Engineer: The target is a phosphopantetheine-binding protein from Pseudomonadota: MTLTLERMRKDIADVLYVDPSEIGDDDNLPDLGLDSMRLMTLILGWEQAGLTADFGMLAEYETLGGWWTVISQHQAAG

The starting antibody Fv, numbered sequentially along each chain, is: VH: QITLKESGPTLVKPTQTLTLTCTVSGFPSTRYNDNWIRQPPGKALEWLGVIYLNGDKRYNAAFMSRLTITKDNSKNQVVLTMNNMDPVDTATYYCARLELRAGGGLDMYWGQGTLVTVSS VL: DIQMTQSPSSLSASVGDRVTITCKASQDVSALLAWYQQKPGKAPKLLIYDAINRATGVPDRFSGSGYGTDFTFTISSLQPEDIATYFCQQFGGNSYTFGQGTKLEIK

A model of the two together, with the target as the first chain:
Amino acid sequence: MTLTLERMRKDIADVLYVDPSEIGDDDNLPDLGLDSMRLMTLILGWEQAGLTADFGMLAEYETLGGWWTVISQHQAAG
Amino acid sequence: QITLKESGPTLVKPTQTLTLTCTVSGFPSTRYNDNWIRQPPGKALEWLGVIYLNGDKRYNAAFMSRLTITKDNSKNQVVLTMNNMDPVDTATYYCARLELRAGGGLDMYWGQGTLVTVSS
Amino acid sequence: DIQMTQSPSSLSASVGDRVTITCKASQDVSALLAWYQQKPGKAPKLLIYDAINRATGVPDRFSGSGYGTDFTFTISSLQPEDIATYFCQQFGGNSYTFGQGTKLEIK
């Protein structure tokens, strides 16, 4: 199972109740309202889809672009 | 705190076009979307569509061929247009704003609703 | 589109009872599920958002649980003012569809 950048954008937009076009790669996700509970919702959904990426490393980044860099590298290694 | 109010005709003849206006007053949040929802008498709520802050829209597939949602930011208004009205479209029509607050809380504000009757 | 099936369609309960209403989604909606209370002649009122969070000003007796397709709404101790119809709504699909509602009456 692989995540795509556009799947991640859609999932983030869904938990924030916005359209995916409103989520820029460099936008600060906490400023957009991504609190700890919504983050856990995203991670739970991705883990339930069978994605075993190191989601602990996402805490080092606050943008979709940073998250995508970590996730895409993890998926390529594995 | 915001308030929403639906306005427009309360009686429409079959085949006519319904236009309803939702007027929003109060200080707007930075992040929200506006929804149109209807409820036929004694029946369930039906979601019609949403318009997002950036102007993008989604429509219920059952209505999308005759439904348009637009907004006028200068007047703080969201407009529903529904073509080719039929007696089965008789319902109370609501506008509702979903706001994502700073800190992550979600609020939903509903207008009082307006009953639109479609009959000869 | 995602269909939401509420159960039961109606129920009667006594003051103080624990009341449970369920919604089942035809597809996975993650946690993107809300519960509403609608009193006769009034617009709906948001009670629960994101499946488990109480909206501002909502009493502690109202709670929600679930993830994915199966969701539960609970009133822990029914009060006389809780006479209403209750709806769920999902936000995980392209359309934001509602359940058909559950009419709650007090014995």

Analyst: Every structure and binding outcome here is predicted rather than measured.

Engineer: What happens with tryptophan in place of light-chain Asp50, in CDR-L2?

Analyst: The candidate is a far poorer predicted binder. Asp50 hydrogen-bonds to target Tyr17 and forms a salt bridge with target Arg38. With tryptophan, no reliable binding arrangement emerges, plausibly because a bulky, neutral ring cannot stand in for the carboxylate.

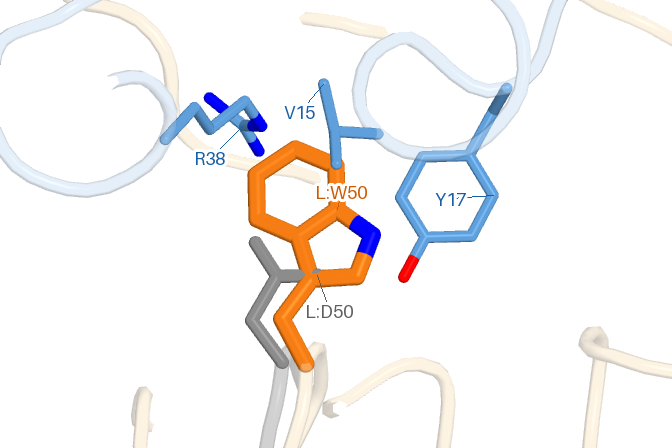
Tryptophan (orange) in place of light-chain Asp50 (gray), overlaid on the parent's pose, with target Val15, Tyr17 and Arg38 (blue). Here and below, any dashes link polar atoms that lie close in one sampled model; some don't hold up in repeat predictions, and the text doesn't count them.

Engineer: And isoleucine in place of that same Asp50?

Analyst: This too is a far poorer predicted binder than the parent sequence, and its position on the target is uncertain. Isoleucine is smaller than tryptophan, which suggests that losing the charged hydrogen-bond acceptor matters beyond bulk alone.

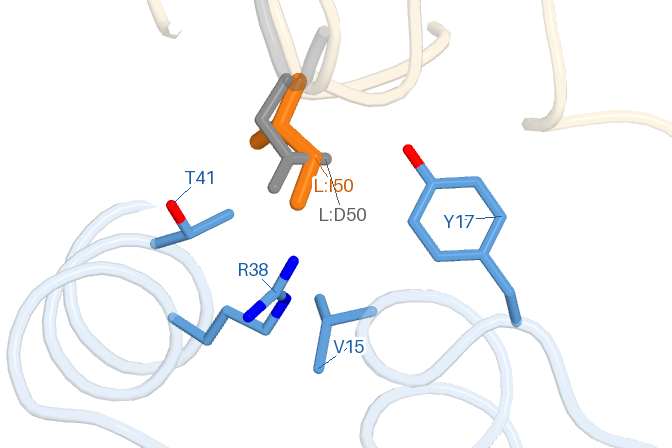
Isoleucine in place of light-chain Asp50, overlaid on the parent's pose, with target Val15, Tyr17, Arg38 and Thr41.

Engineer: How about valine in place of heavy-chain Arg31, in CDR-H1?

Analyst: That makes a much poorer predicted binder. Arg31 hydrogen-bonds to the backbone of target Asp31 and Leu32 and rests against that leucine. The candidate cannot be placed with confidence, perhaps because valine lacks arginine's reach and side-chain donors.

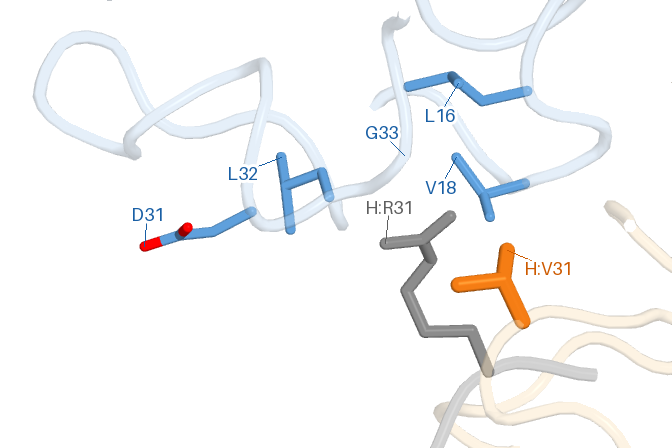
Valine in place of heavy-chain Arg31, with target Asp31, Leu32 and Gly33.

Engineer: What does arginine in place of heavy-chain Asn33 do, in the same loop?

Analyst: It gives a far poorer predicted binder. Asn33 hydrogen-bonds to the backbone of target Tyr17, while the candidate has no dependable pose. Arginine can donate hydrogen bonds too, but it may be too long for this spot.

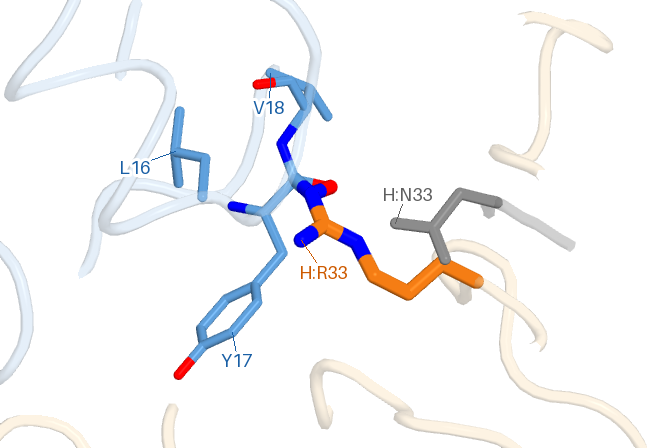
Arginine in place of heavy-chain Asn33, with target Leu16, Tyr17 and Val18.

Engineer: What about leucine in place of light-chain Ser30, in CDR-L1?

Analyst: This candidate is a better predicted binder and becomes the parent sequence. Serine only grazes target Thr41, whereas leucine packs against it, and light-chain Leu32 also gains contact with target Tyr17. The larger nonpolar side chain probably covers helix surface that serine leaves exposed.

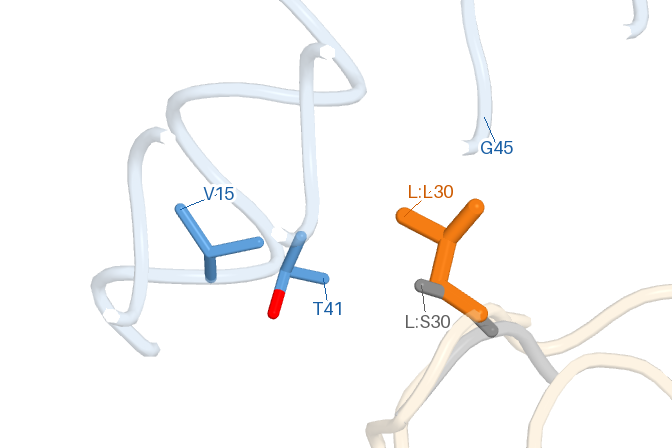
Leucine in place of light-chain Ser30, with target Val15, Thr41 and Gly45.

Engineer: How does proline in place of light-chain Phe91, in CDR-L3, compare?

Analyst: It is a poorer predicted binder. Proline lies against target Tyr17 as phenylalanine does, so the contacts alone do not explain the drop. Its smaller, nonaromatic ring may cover the tyrosine less well, or its restricted backbone may strain the loop.

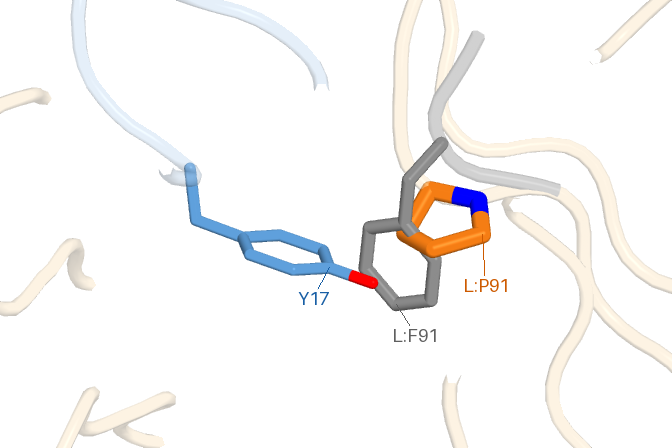
Proline in place of light-chain Phe91, with target Tyr17.

Engineer: Suppose phenylalanine goes in place of both heavy-chain Tyr52, in CDR-H2, and heavy-chain Leu98, in CDR-H3?

Analyst: Together they yield a far poorer predicted binder. The partners are unchanged: position 52 meets target Val18 and Asp19, and position 98 meets target Tyr17. A missing hydroxyl at the former or crowding at the latter could be responsible, but neither replacement can be singled out.

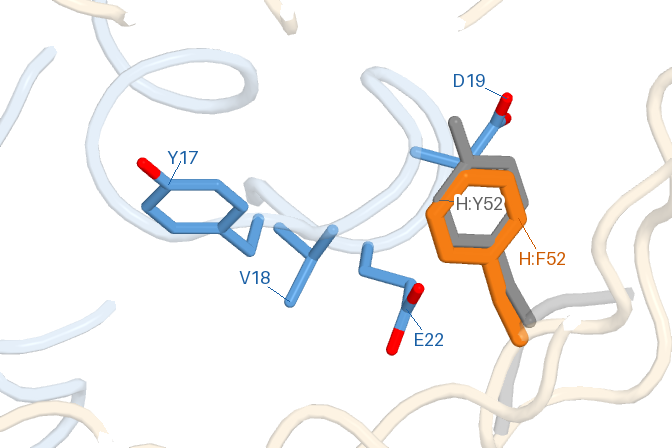
Phenylalanine in place of heavy-chain Tyr52, with target Tyr17, Val18, Asp19 and Glu22.

Engineer: And asparagine in place of heavy-chain Tyr52, on its own?

Analyst: The result is a poorer predicted binder. The antibody sits differently, with asparagine against target Ser36 instead of Val18 and Asp19. A small polar side chain may offer too little surface to hold the earlier arrangement.

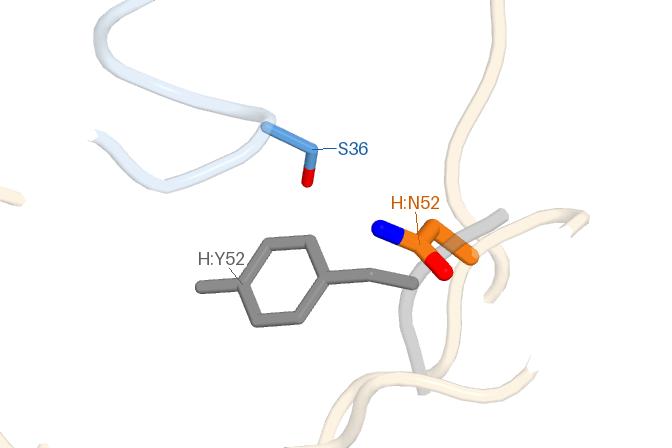
Asparagine in place of heavy-chain Tyr52, with the parent overlaid on the new pose and target Ser36 drawn.

Engineer: What comes of valine in place of light-chain Tyr49, in the framework?

Analyst: A much poorer predicted binder results. Tyrosine only brushes target Arg38, and valine only brushes target Tyr17, so direct contacts hardly account for so large a loss. The ring may instead support nearby residues such as light-chain Asp50.

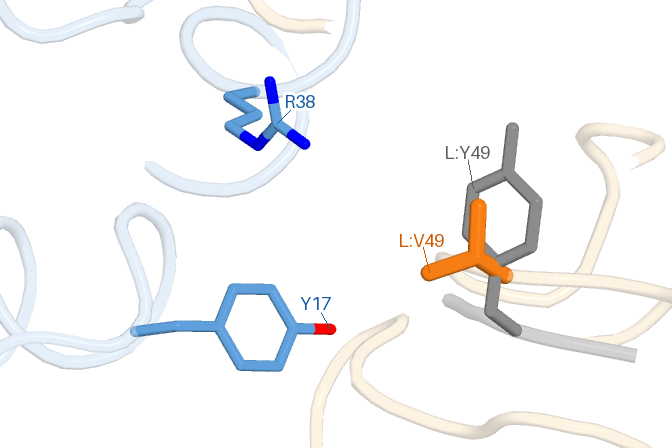
Valine in place of light-chain Tyr49, with target Tyr17 and Arg38.

Engineer: How does arginine in place of heavy-chain Tyr52 fare?

Analyst: It is a poorer predicted binder than the parent sequence. Arginine still lies against target Val18 and Asp19, but forms no salt bridge with the aspartate. Tyrosine's shape seems to suit this loop better than a flexible, charged chain.

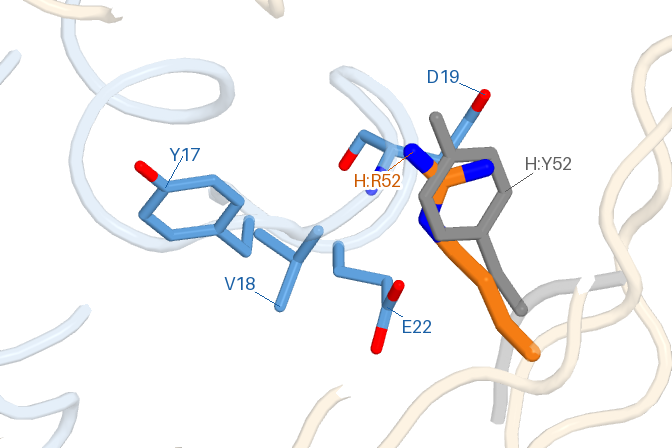
Arginine in place of heavy-chain Tyr52, with target Tyr17, Val18, Asp19 and Glu22.

Engineer: What about lysine in place of heavy-chain Asn54, also in CDR-H2?

Analyst: That gives a better predicted binder, and lysine joins the parent sequence. Asparagine hydrogen-bonds to target Ser21 and rests against target Glu22, while lysine keeps only the Glu22 contact. Positive charge may suit this acidic stretch, but no salt bridge appears, so the contacts leave the gain unexplained.

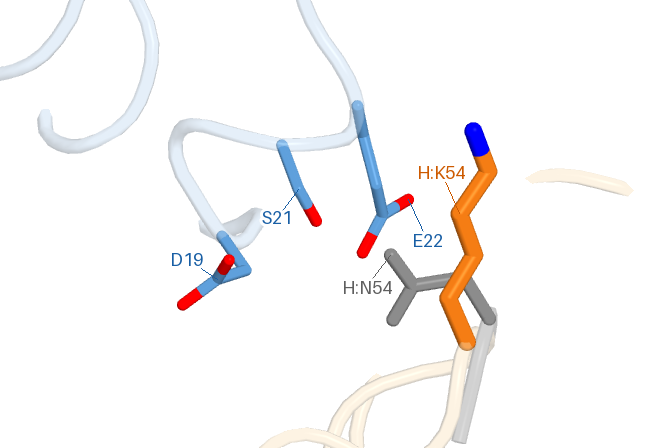
Lysine in place of heavy-chain Asn54, with target Asp19, Ser21 and Glu22.

Engineer: And threonine in place of light-chain Asn53, in CDR-L2, with lysine in place of light-chain Gly92, in CDR-L3?

Analyst: The pair makes a better predicted binder, and both replacements enter the parent sequence. Position 53 skims target Met37 either way. Gly92 scarcely reaches target Lys10 and Asp14, whereas lysine forms salt bridges with target Asp11 and Asp14 and packs against the latter. That attraction plausibly outweighs repulsion from nearby target Lys10, though this candidate does not separate the replacements' effects.

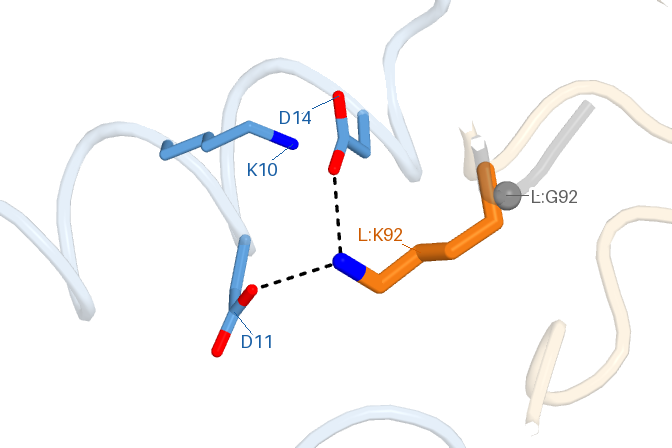
Lysine in place of light-chain Gly92, with target Lys10, Asp11 and Asp14.

Engineer: What follows from tyrosine in place of light-chain Ile52 and valine in place of light-chain Thr53, both in CDR-L2?

Analyst: The candidate is about as good a predicted binder as the parent sequence, which stays. Tyrosine rests on target Met37 as isoleucine does, and valine loses threonine's faint contact with it. This patch appears to tolerate different side chains, although opposing effects could cancel.

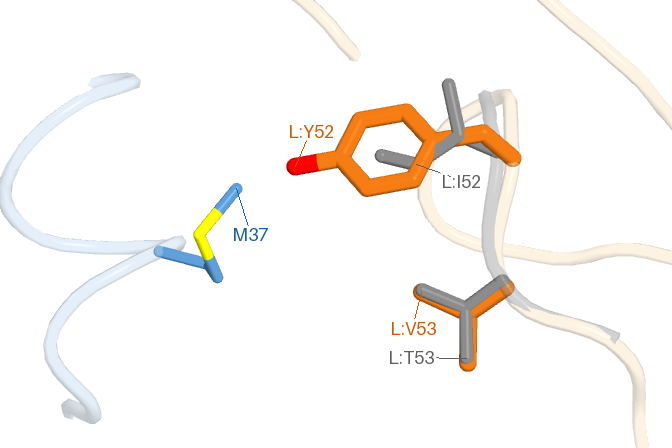
Tyrosine and valine in place of light-chain Ile52 and Thr53, respectively, with target Met37.

Engineer: How about tyrosine in place of light-chain Leu32, in CDR-L1?

Analyst: It is a far poorer predicted binder. Leucine touches target Asp14, Val15 and Tyr17, and tyrosine trades Tyr17 for target Thr41. Light-chain Tyr67 also loses its hydrogen bonds to the backbone of target Thr41 and Gly45, and light-chain Lys92 stops packing against target Asp14. The larger ring probably pushes the surrounding interface out of alignment.

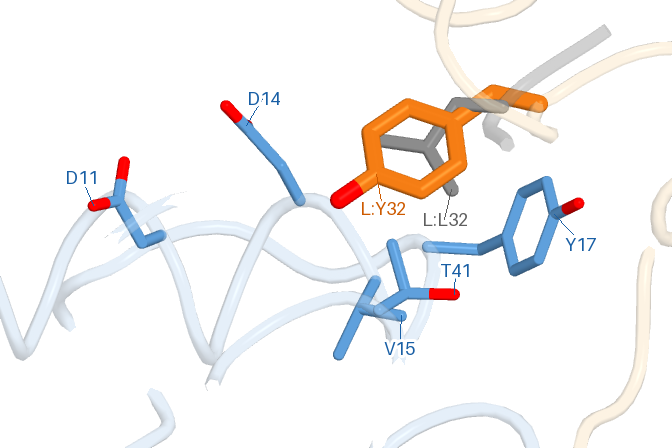
Tyrosine in place of light-chain Leu32, with target Asp14, Val15, Tyr17 and Thr41.

Engineer: What does tryptophan in place of light-chain Asp50 do in the current parent sequence?

Analyst: Again it produces a far poorer predicted binder. The carboxylate that engages target Tyr17 and Arg38 is gone, and no trustworthy pose remains. The replacements adopted elsewhere apparently cannot compensate.

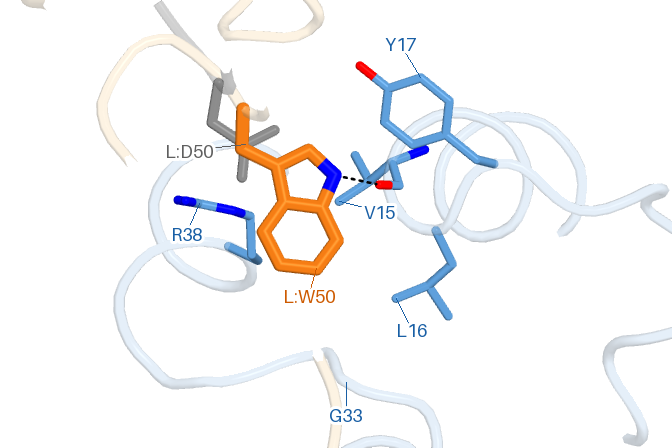
Tryptophan in place of light-chain Asp50, with target Val15, Leu16, Tyr17, Gly33 and Arg38.

Engineer: And tryptophan in place of heavy-chain Leu100, in CDR-H3, with aspartate in place of light-chain Asn94, in CDR-L3?

Analyst: As a predicted binder it is roughly level, so neither replacement is kept. Leucine packs against target Leu16, while tryptophan merely grazes target Gly33 and Arg38. Asn94 has no lasting partner, and aspartate just reaches target Lys10. The backbone of light-chain Lys92 gains a hydrogen bond to that lysine, while heavy-chain Lys54 loses a bond it makes in the current parent to the backbone of target Ser21. Gains and losses may balance.

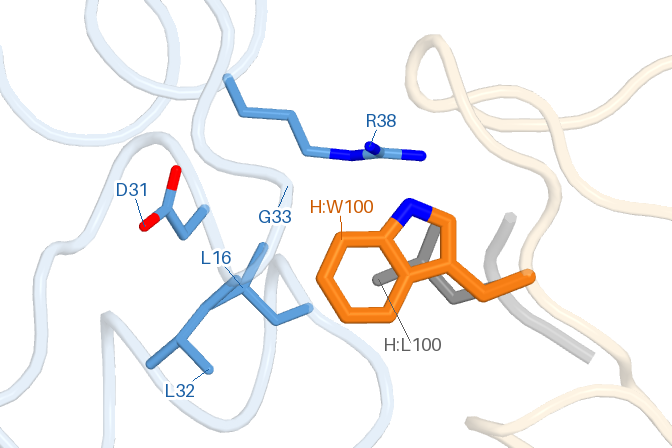
Tryptophan in place of heavy-chain Leu100, with target Leu16, Gly33 and Arg38.

Engineer: What if asparagine returns in place of heavy-chain Lys54?

Analyst: The candidate is a comparable predicted binder, and lysine stays. Either residue packs against target Glu22 and hydrogen-bonds to target Ser21, with lysine reaching the serine's backbone. Lysine's earlier advantage does not show in this background, so its charge seems dispensable.

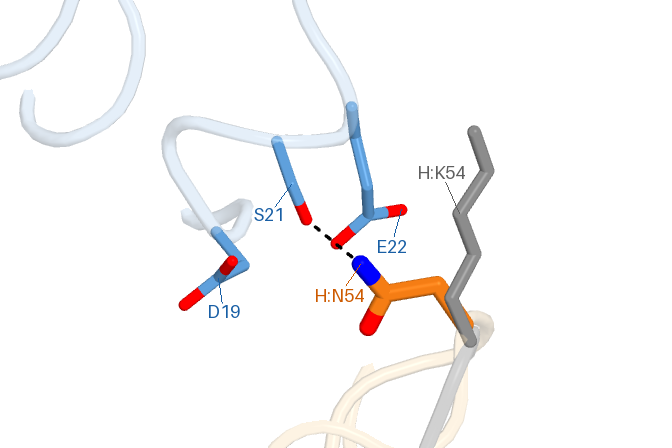
Asparagine in place of heavy-chain Lys54, with target Asp19, Ser21 and Glu22.

Engineer: How does methionine in place of heavy-chain Tyr52 compare?

Analyst: It makes a poorer predicted binder. Methionine keeps the contacts with target Val18 and Asp19, but heavy-chain Lys54 loses its hydrogen bond to the backbone of target Ser21. Since asparagine and arginine also fall short, tyrosine's rigid, hydroxyl-bearing ring may help position CDR-H2.

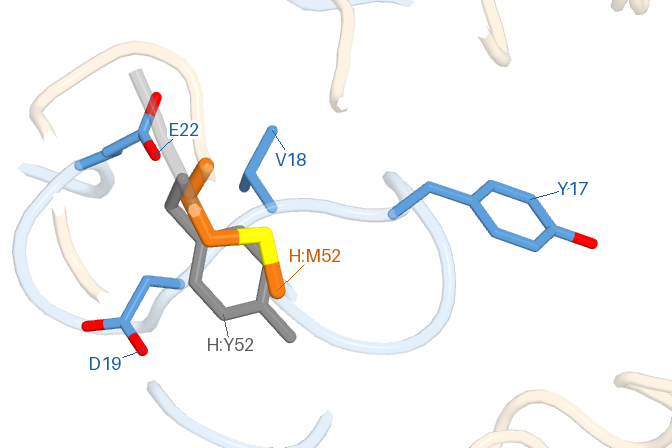
Methionine in place of heavy-chain Tyr52, with target Tyr17, Val18, Asp19 and Glu22.

Engineer: Which design is best overall?

Analyst: The one carrying light-chain Leu30, Thr53 and Lys92 with heavy-chain Lys54, a far better predicted binder than the start, with a confidently modelled interface: VH: QITLKESGPTLVKPTQTLTLTCTVSGFPSTRYNDNWIRQPPGKALEWLGVIYLKGDKRYNAAFMSRLTITKDNSKNQVVLTMNNMDPVDTATYYCARLELRAGGGLDMYWGQGTLVTVSS VL: DIQMTQSPSSLSASVGDRVTITCKASQDVLALLAWYQQKPGKAPKLLIYDAITRATGVPDRFSGSGYGTDFTFTISSLQPEDIATYFCQQFKGNSYTFGQGTKLEIK

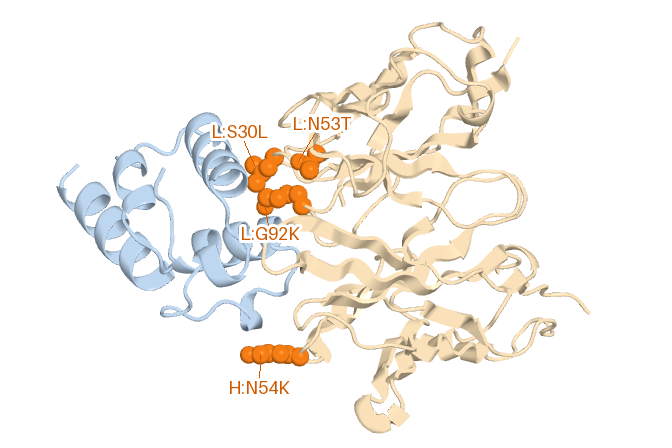
The final complex, with the target pale blue, the antibody pale orange and side chains that differ from the start as orange spheres.

Engineer: What does this target want from a binder?

Analyst: The predictions favor enclosing target Tyr17 with nonpolar side chains, namely light-chain Leu32 and Phe91 and heavy-chain Leu98 and Leu106. They also favor short polar partners there: heavy-chain Asn33 for the tyrosine's backbone, and light-chain Asp50, which bonds to the tyrosine and pairs with target Arg38.

Around that core, they favor heavy-chain Tyr52 against target Val18 and Asp19, the long heavy-chain Arg31 against target Leu32, and light-chain Leu30 against target Thr41. Light-chain Lys92 complements target Asp11 and Asp14, though its benefit is seen only together with light-chain Thr53. Heavy-chain position 54 accepts lysine or asparagine, and paired replacements suggest some latitude at heavy-chain 100 and light-chain 52, 53 and 94.

The predictions disfavor removing the carboxylate at light-chain 50, adding bulk at light-chain 32 or heavy-chain 33, shortening heavy-chain 31 to valine, and giving up the aromatic rings at heavy-chain 52 and light-chain 49 and 91.